Client: The target is a MerR family DNA-binding transcriptional regulator from Bacillales, possibly just one domain of it, and the binder is a nanobody.

Target sequence: MKKDLTIKKAAAALGVHQDTVKYWEEQKLIPPARRNPGNGYRIYNIAEIREIAKSRGICANELESALAMM

Starting nanobody: EVQLVESGGGLVQPGGSLRLSCAASGGDFNIDNMGWFRQAPGKEREFVAAIRASDDYRAYADSVKGRFTISADNSKNTAYLQMNSLKPEDTAVYYCAKLRGGFPRDWGQGTLVTVSS

Structure prediction before any mutation:
């Protein structure tokens, strides 16, 4: 079962503030986030976070440290 | 400014054990968020283990779970990596790092671990 993360947790794993992730989405630098059907908030799984990191040039090996400490 | 110095590396046979140390110094330092990483020849640096000493939370890469143990001693400003049941694929330069938001920001110079017959 996939574990979904909030934008705050996803941004923390990426080493940025959540407003940066929103900006990237607004500028079409990353795909639009999936939304929690219950409250409409952005949600991310680990695979999506890895793809965002790849597209934004974030070091994949260091991302694993951040994900592990969540 | 923070300085990190790793020690304890060396040559060991498969199945053996080593304990790495990461001594922290400089400024008003504490070892709350520390990590270990490694880089094998020709490979990218990879995460090994991390500790958040404030709540004793510890995390490990799948490849080392059950064999490696990270710990910290705040009285000595030192983090440790106990490595048991070593395999040839554990051969690498091991680095400690101070973590901020889970990301390594300050690095040591590394200590070489060679696991070979």
């Amino acid at each position: 079962m996939k574990k979904d993360l909030t934008i705050k947790k996803a941004a923390a794993a990426l080493g940025v503030h959540q407003d940066t992730v929103k900006y990237w989405e607004e500028q079409k630098l990353i795909p639009p986030a999936r939304r929690n059907p219950g409250n409409g908030y952005r949600i991310y799984n680990i695979a999506e976070i890895r793809e965002i990191a790849k597209s934004r040039g974030i070091c994949a090996n260091e991302l694993e440290s951040a994900l592990a400490m969540m | 400014e923070v300085q990190l110095v790793e020690s304890g590396g060396g040559l060991v046979q498969p199945g053996g054990s080593l304990r790495l140390s990461c001594a922290a110094s400089g400024g008003d330092f504490n070892i709350d968020n520390m990590g270990w990483f490694r880089q094998a020849p020709g490979k990218e640096r990879e995460f090994v283990a991390a500790i958040r000493a404030s709540d004793d939370y510890r995390a490990y890469a799948d490849s080392v779970k059950g064999r490696f143990t990270i710990s910290a001693d705040n009285s000595k400003n030192t983090a440790y990596l106990q490595m048991n049941s070593l395999k040839p694929e554990d051969t690498a330069v091991y680095y400690c790092a101070k973590l901020r938001g889970g990301f390594p920001r300050d690095w040591g110079q590394g200590t070489l671990v060679t696991v070979s017959s």

How does this design sit?

Consultant: All structures and binding effects here are computed, and none is measured. Numbering runs sequentially along each chain, without an antibody scheme.

The nanobody mainly covers the target's helical stretch from Asn61 to Met69. Framework Phe37 and Phe47 lie against it, while Arg45 makes a backbone hydrogen bond to target Asn61. In CDR2, Ala50 and Tyr57 rest on target Met69 and Ala59 on target Ala68; Arg52 and Tyr57 hydrogen-bond to the backbone of Met69 and Ala68, respectively. In CDR3, Gly102 makes backbone hydrogen bonds with target Ser65 and Ala66. Phe103 spans target Ala13, Leu14, Gly15, Glu62 and Ala66, and Pro104 leans on Glu62.

Client: What happens with Arg52Pro, Tyr57Asp and Phe103Val together?

Consultant: Predicted binding is reduced, and the mutant cannot be placed reliably. Proline cannot supply arginine's hydrogen bond, aspartate lacks tyrosine's ring, and valine has less reach than phenylalanine. Any of these could be responsible.

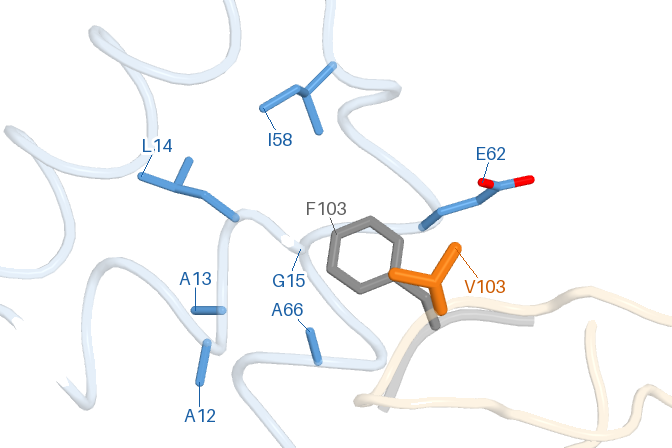
Phe103Val laid onto the earlier pose near target Ala13, Leu14, Glu62 and Ala66, with the old side chain gray, the new one orange and target residues blue. Here and below, any dashes link polar atoms that lie close in one sampled model; only those that persist from model to model count as bonds in the text.

Client: And Phe103Met with Pro104Arg?

Consultant: This mutant is less likely to bind, by the model, and its position is uncertain. Both original residues touch target Glu62. Flexible replacements for their rings may loosen CDR3, even though arginine could in principle pair with glutamate.

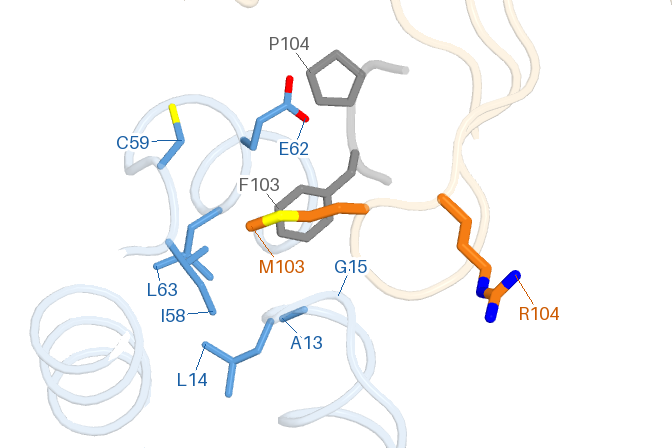
Phe103Met and Pro104Arg beside target Ala13, Leu14, Gly15 and Glu62.

Client: What about Gly102Ser alone?

Consultant: It reduces predicted binding, leaving no dependable pose. Glycine's backbone bonds to target Ser65 and Ala66, and serine may disturb that close approach without offering much in return. The starting design remains the incumbent.

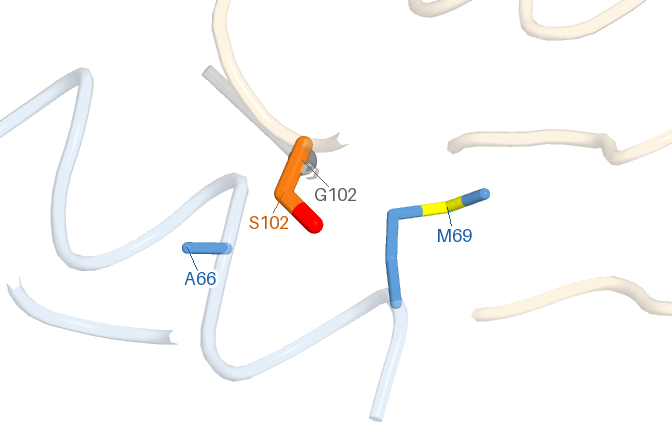
Gly102Ser with target Ala66 and Met69.

Client: How does Ala50Gly fare?

Consultant: Predicted binding is improved, making this mutant the incumbent. Alanine's methyl group presses against target Met69, whereas glycine only grazes it. Less contact may help here by giving the methionine room to settle against CDR2.

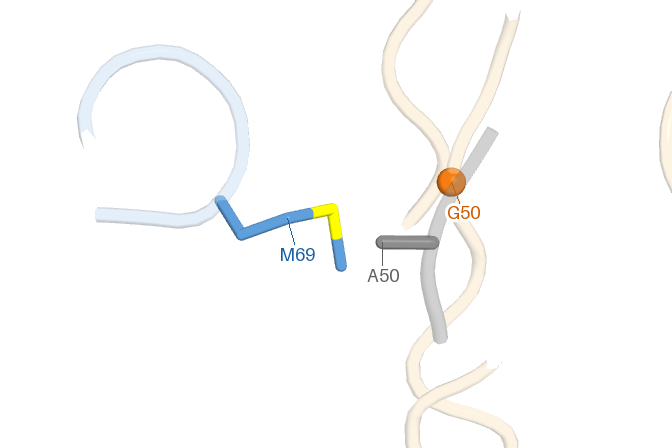
Ala50Gly next to target Met69.

Client: What does Gly101Asp do?

Consultant: It leaves predicted binding essentially unchanged and is not kept. This CDR3 glycine only brushes target Ala66, and aspartate brushes Ala12 and Ala66, with no evident partner for its charge.

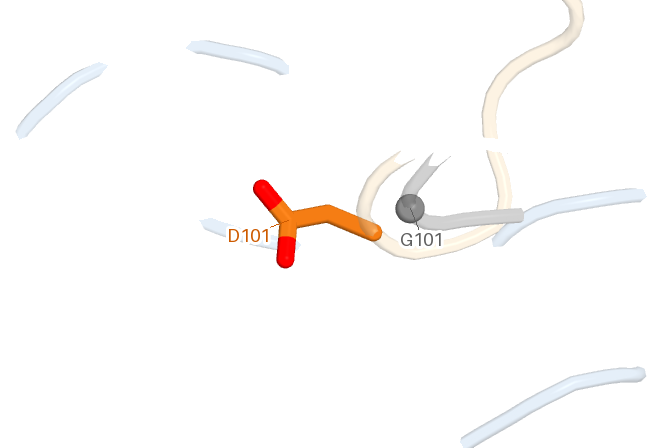
Gly101Asp, with no target residue close enough to be drawn.

Client: And Asn33Gln with Gly102Met?

Consultant: The model makes this mutant more likely to bind, so both changes carry forward. In CDR1, Gln33 just reaches target Met69, where asparagine has no steady contact. Met102 gives up the backbone bond to target Ala66, keeps the one to Ser65, and lies against Ala66, Met69 and Met70. Binder Leu99 also gains contact with Met69, while Phe103 loses target Leu14. The added nonpolar contact may offset the lost bond, but neither change can take sole credit.

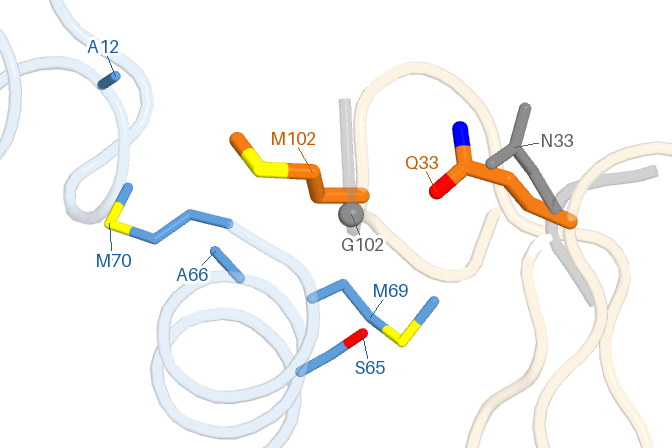
Gly102Met and Asn33Gln with target Ser65, Ala66, Met69 and Met70.

Client: What about Asp55Glu, Gly101Arg and Met102Gly?

Consultant: Together they improve predicted binding and become the incumbent. Gly102 trades methionine's side-chain contacts for the restored backbone bond to target Ala66, and binder Arg52 now also rests on target Met69. Positions 55 and 101 have no steady target contact before or after. The recovered bond is a plausible cause, though the other changes could act indirectly.

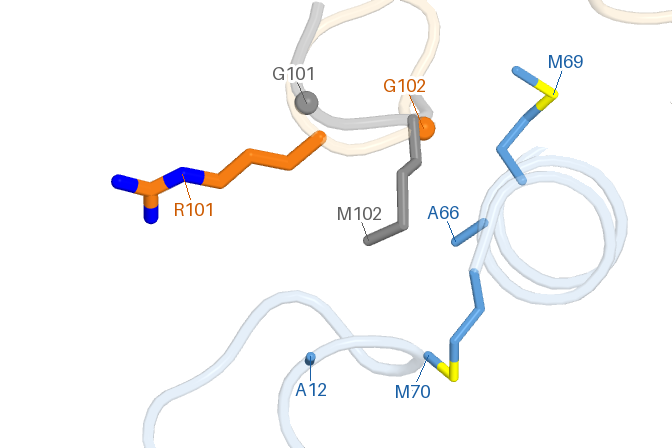
Met102Gly and Gly101Arg with target Ala12, Ala66, Met69 and Met70.

Client: How does Arg52Leu compare?

Consultant: Predicted binding is reduced. Arginine both lies along target Met69 and hydrogen-bonds to its backbone. Leucine hardly reaches that residue and has no side-chain donor, so nonpolar character alone seems insufficient.

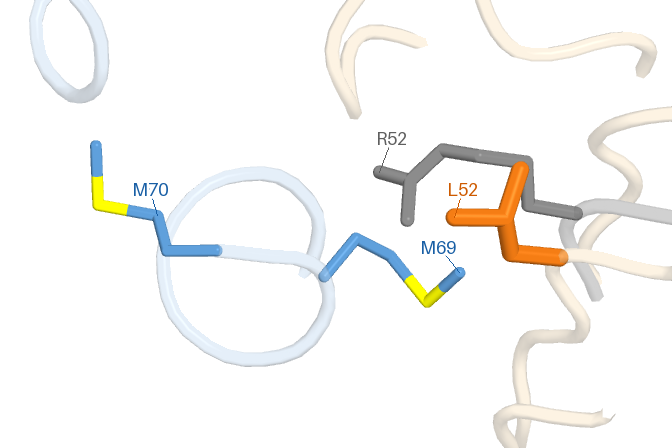
Arg52Leu beside target Met69 and Met70.

Client: And Gly50Leu with Pro104Asn?

Consultant: Predicted binding drops sharply, and no trustworthy pose emerges. Leucine may crowd target Met69, while asparagine gives up the rigid ring that sits against target Glu62. Their effects cannot be separated.

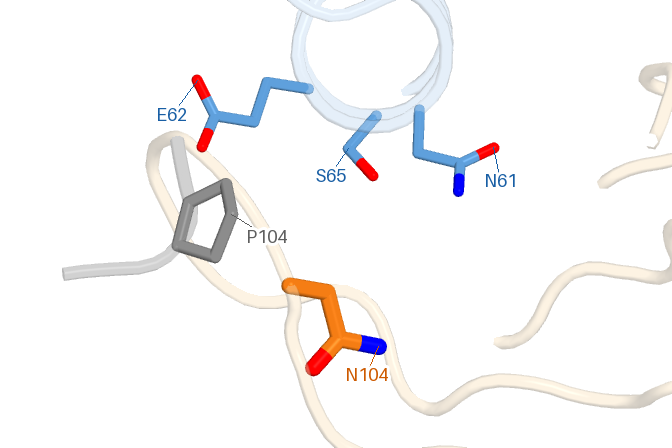
Pro104Asn near target Asn61, Glu62 and Ser65.

Client: What comes of Phe103His?

Consultant: It improves predicted binding and joins the incumbent. Histidine keeps the contact with target Ala66 and adds a hydrogen bond to the backbone of target Ala12. Phenylalanine's contacts with Ala13, Leu14, Gly15 and Glu62 go, and binder Arg52 keeps only its hydrogen bond to target Met69. A ring that can bond to exposed backbone apparently suits this spot better than broader nonpolar coverage.

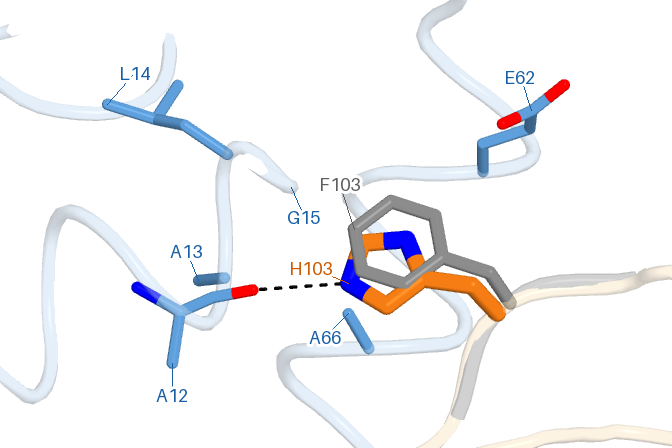
Phe103His among target Ala12, Ala13, Leu14, Gly15, Glu62 and Ala66.

Client: What about Ile51Val?

Consultant: Predicted binding is about the same, so isoleucine stays. Either residue at this CDR2 position only skims target Met69, which may be why trimming a carbon matters little.

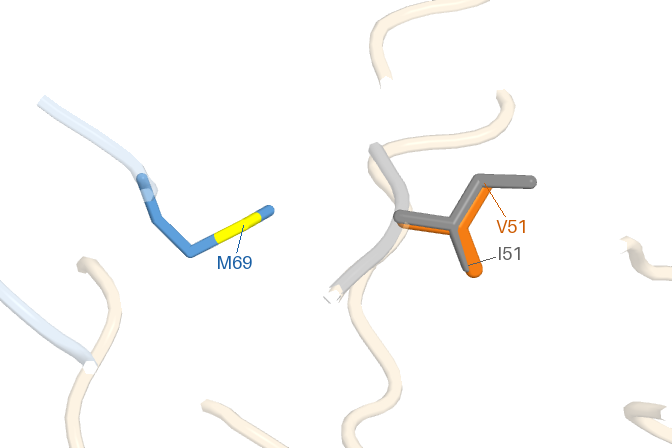
Ile51Val near target Met69.

Client: And Ile51Met with Pro104Lys?

Consultant: This pair is far less likely to bind, by the model, and has no reliable placement. Ile51 is marginal to the interface, so suspicion falls on losing proline against target Glu62, although methionine could also disturb CDR2.

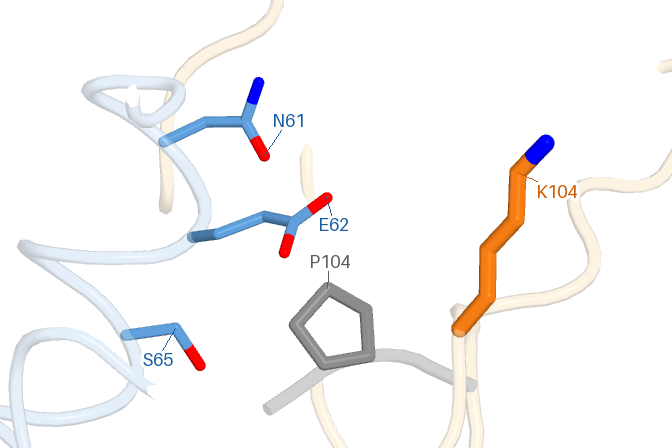
Pro104Lys laid onto the earlier pose beside target Asn61, Glu62 and Ser65.

Client: How do Arg52Lys and Leu99Ile do?

Consultant: They reduce predicted binding. Lysine keeps the hydrogen bond to target Met69's backbone and also lies against that residue. In CDR3, Ile99 meets Met69 more firmly than leucine, which only grazes it and target Ser65. Binder His103 even gains a bond to target Ala13's backbone and contact with Ala13 and Glu62. These contacts do not explain the decline.

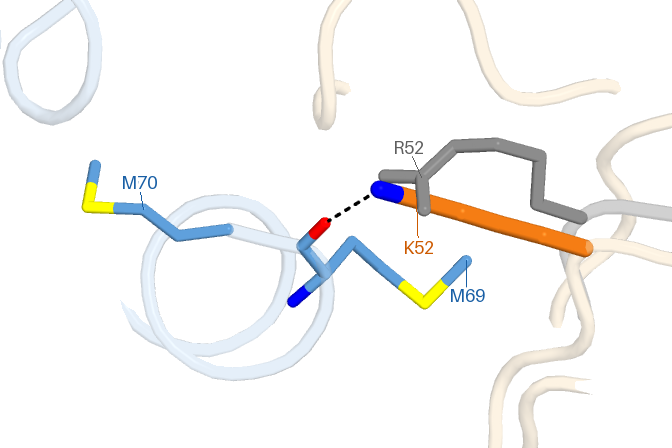
Arg52Lys with target Met69 and Met70.

Client: What does Ile51Thr do?

Consultant: Predicted binding is effectively unchanged, and the incumbent stands. Threonine, like isoleucine, makes only glancing contact with target Met69, so a small polar branched residue seems tolerable here too.

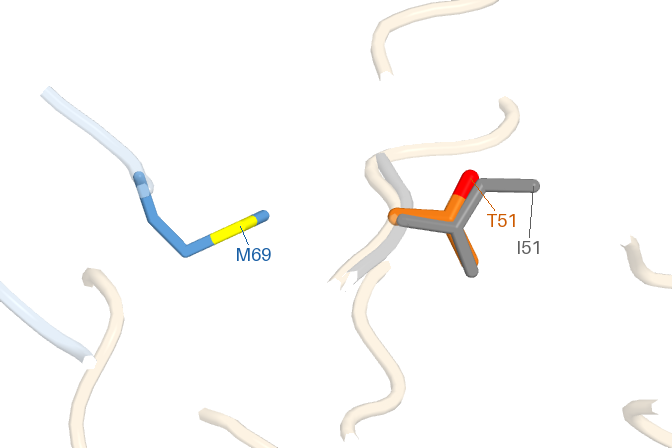
Ile51Thr beside target Met69.

Client: And Gly50Gln, Gly102Leu and Pro104Lys?

Consultant: Predicted binding is greatly reduced, with no credible pose. The changes add bulk beside target Met69, alter the residue bonding to target Ser65 and Ala66, and remove the proline at target Glu62. Crowding or a reshaped CDR3 could each be the cause.

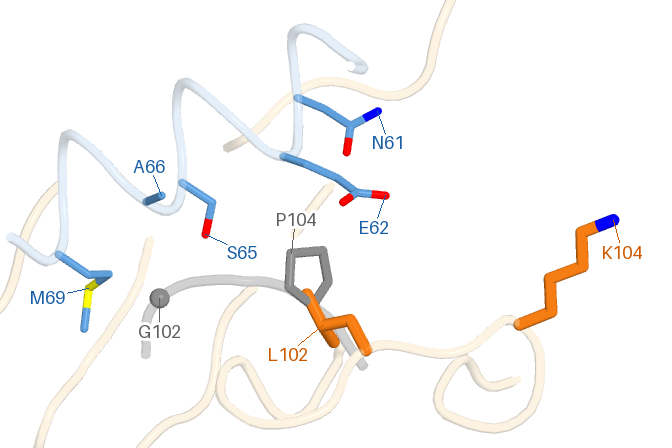
Gly102Leu and Pro104Lys laid onto the earlier pose with target Glu62, Ser65, Ala66 and Met69.

Client: What about Ala59Phe?

Consultant: The model rates it less likely to bind. Both side chains rest on target Ala68, and the mutant adds contacts from binder Phe47 and Arg52 to target Met69, and from His103 to target Ala13. Those gains do not account for the result; perhaps the large ring fits awkwardly against the helix.

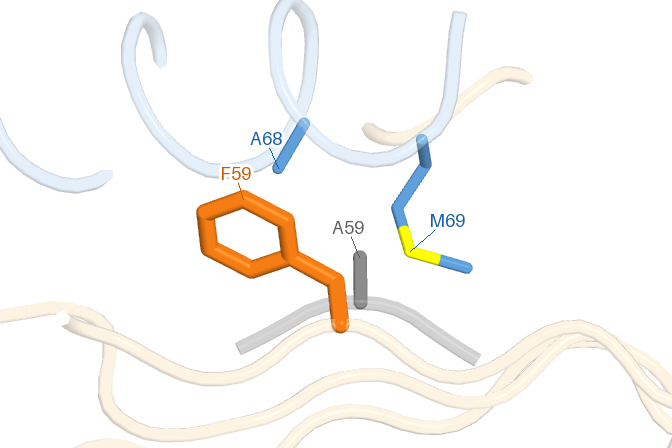
Ala59Phe with target Ala68 and Met69.

Client: And Ile51Phe, Tyr57Phe and Ala59Leu?

Consultant: Predicted binding falls steeply, and the mutant cannot be positioned with confidence. Phe57 lacks the hydroxyl that bonds to target Ala68's backbone, Leu59 adds bulk against that same residue, and Phe51 may distort CDR2. No single cause is isolated.

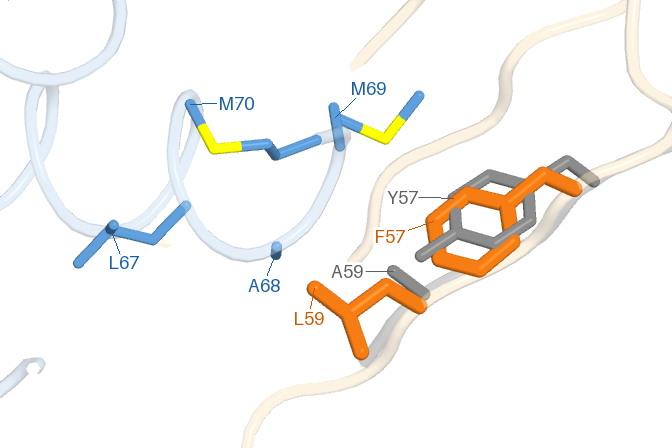
Tyr57Phe and Ala59Leu laid onto the earlier pose near target Ala68 and Met69.

Client: How about Gly50Ala, Ala53Val and His103Leu?

Consultant: Predicted binding is reduced. Leu103 touches target Glu62 and Ala66 but cannot make histidine's bond to Ala12. Ala50 presses on target Met69 again, as do binder Gln33 and Arg52, while position 53 has no steady contact either way. Undoing the favorable changes at 50 and 103 probably outweighs the added contact.

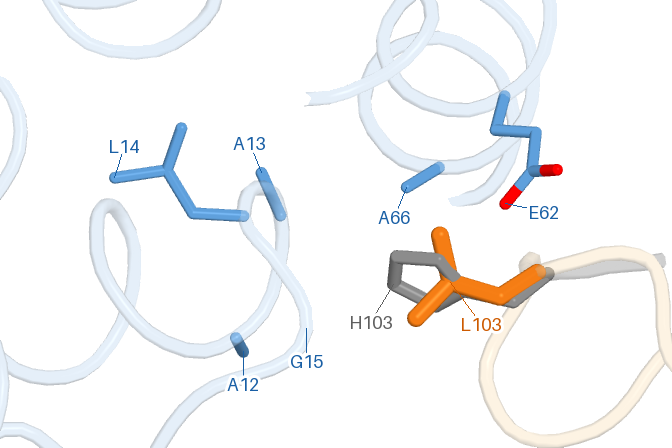
His103Leu among target Ala12, Ala13, Glu62 and Ala66.

Client: And Gly50Ala, Leu99Phe and Gly102His?

Consultant: By the model, this mutant is much less likely to bind, and its placement is unresolved. All the changes enlarge residues facing the target's Ser65 to Met69 stretch. Their combined bulk may obstruct Gly102's former backbone bonds, though methionine's earlier showing there argues against size alone.

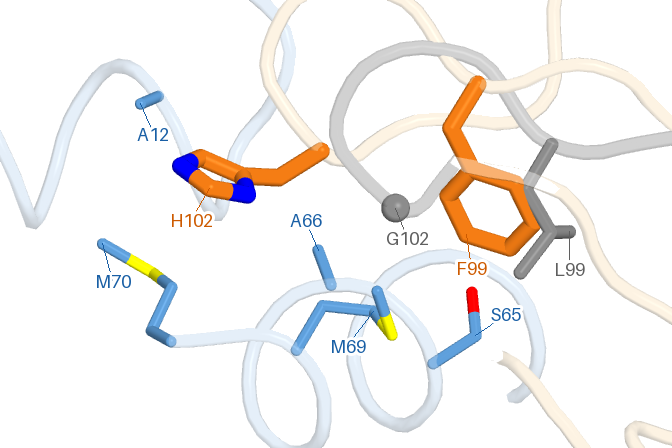
Gly102His and Leu99Phe with target Ser65, Ala66, Met69 and Met70.

Client: Which design comes out best overall?

Consultant: The incumbent, carrying Asn33Gln, Ala50Gly, Asp55Glu, Gly101Arg and Phe103His. Its predicted binding is greatly improved over the start, with moderate confidence in the modelled interface.

Final nanobody: EVQLVESGGGLVQPGGSLRLSCAASGGDFNIDQMGWFRQAPGKEREFVAGIRASEDYRAYADSVKGRFTISADNSKNTAYLQMNSLKPEDTAVYYCAKLRRGHPRDWGQGTLVTVSS

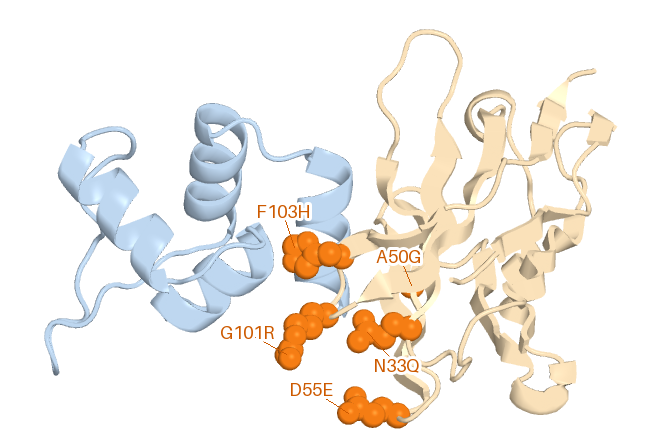
The whole final complex, with the target pale blue, the binder pale orange and side chains that differ from the start as orange spheres.

Client: So what does this target want from a binder?

Consultant: The predictions favor a close fit along its Asn61 to Met69 stretch, secured by hydrogen bonds to its backbone. On the binder, that means a long donor such as Arg52 for target Met69, Tyr57 for target Ala68, and a polar ring, His103, for target Ala12. Gly102 bonds to target Ser65 and Ala66, and Pro104 sits against Glu62. Framework Phe37, Arg45 and Phe47 support the interface, though their alternatives are untested.

Small residues are favored beside the helix, with glycine at binder position 50 and alanine at 59. Position 51 tolerates valine or threonine, and the individual value of Gln33, Glu55 and Arg101 is unknown.

The predictions argue against leucine at 52, serine at 102 and phenylalanine at 59. Bulk at 50 and replacing Tyr57 or Pro104 also look risky, although that evidence comes only from combined changes. Extra contact alone is a poor guide, since several mutants gain it while their predicted binding falls.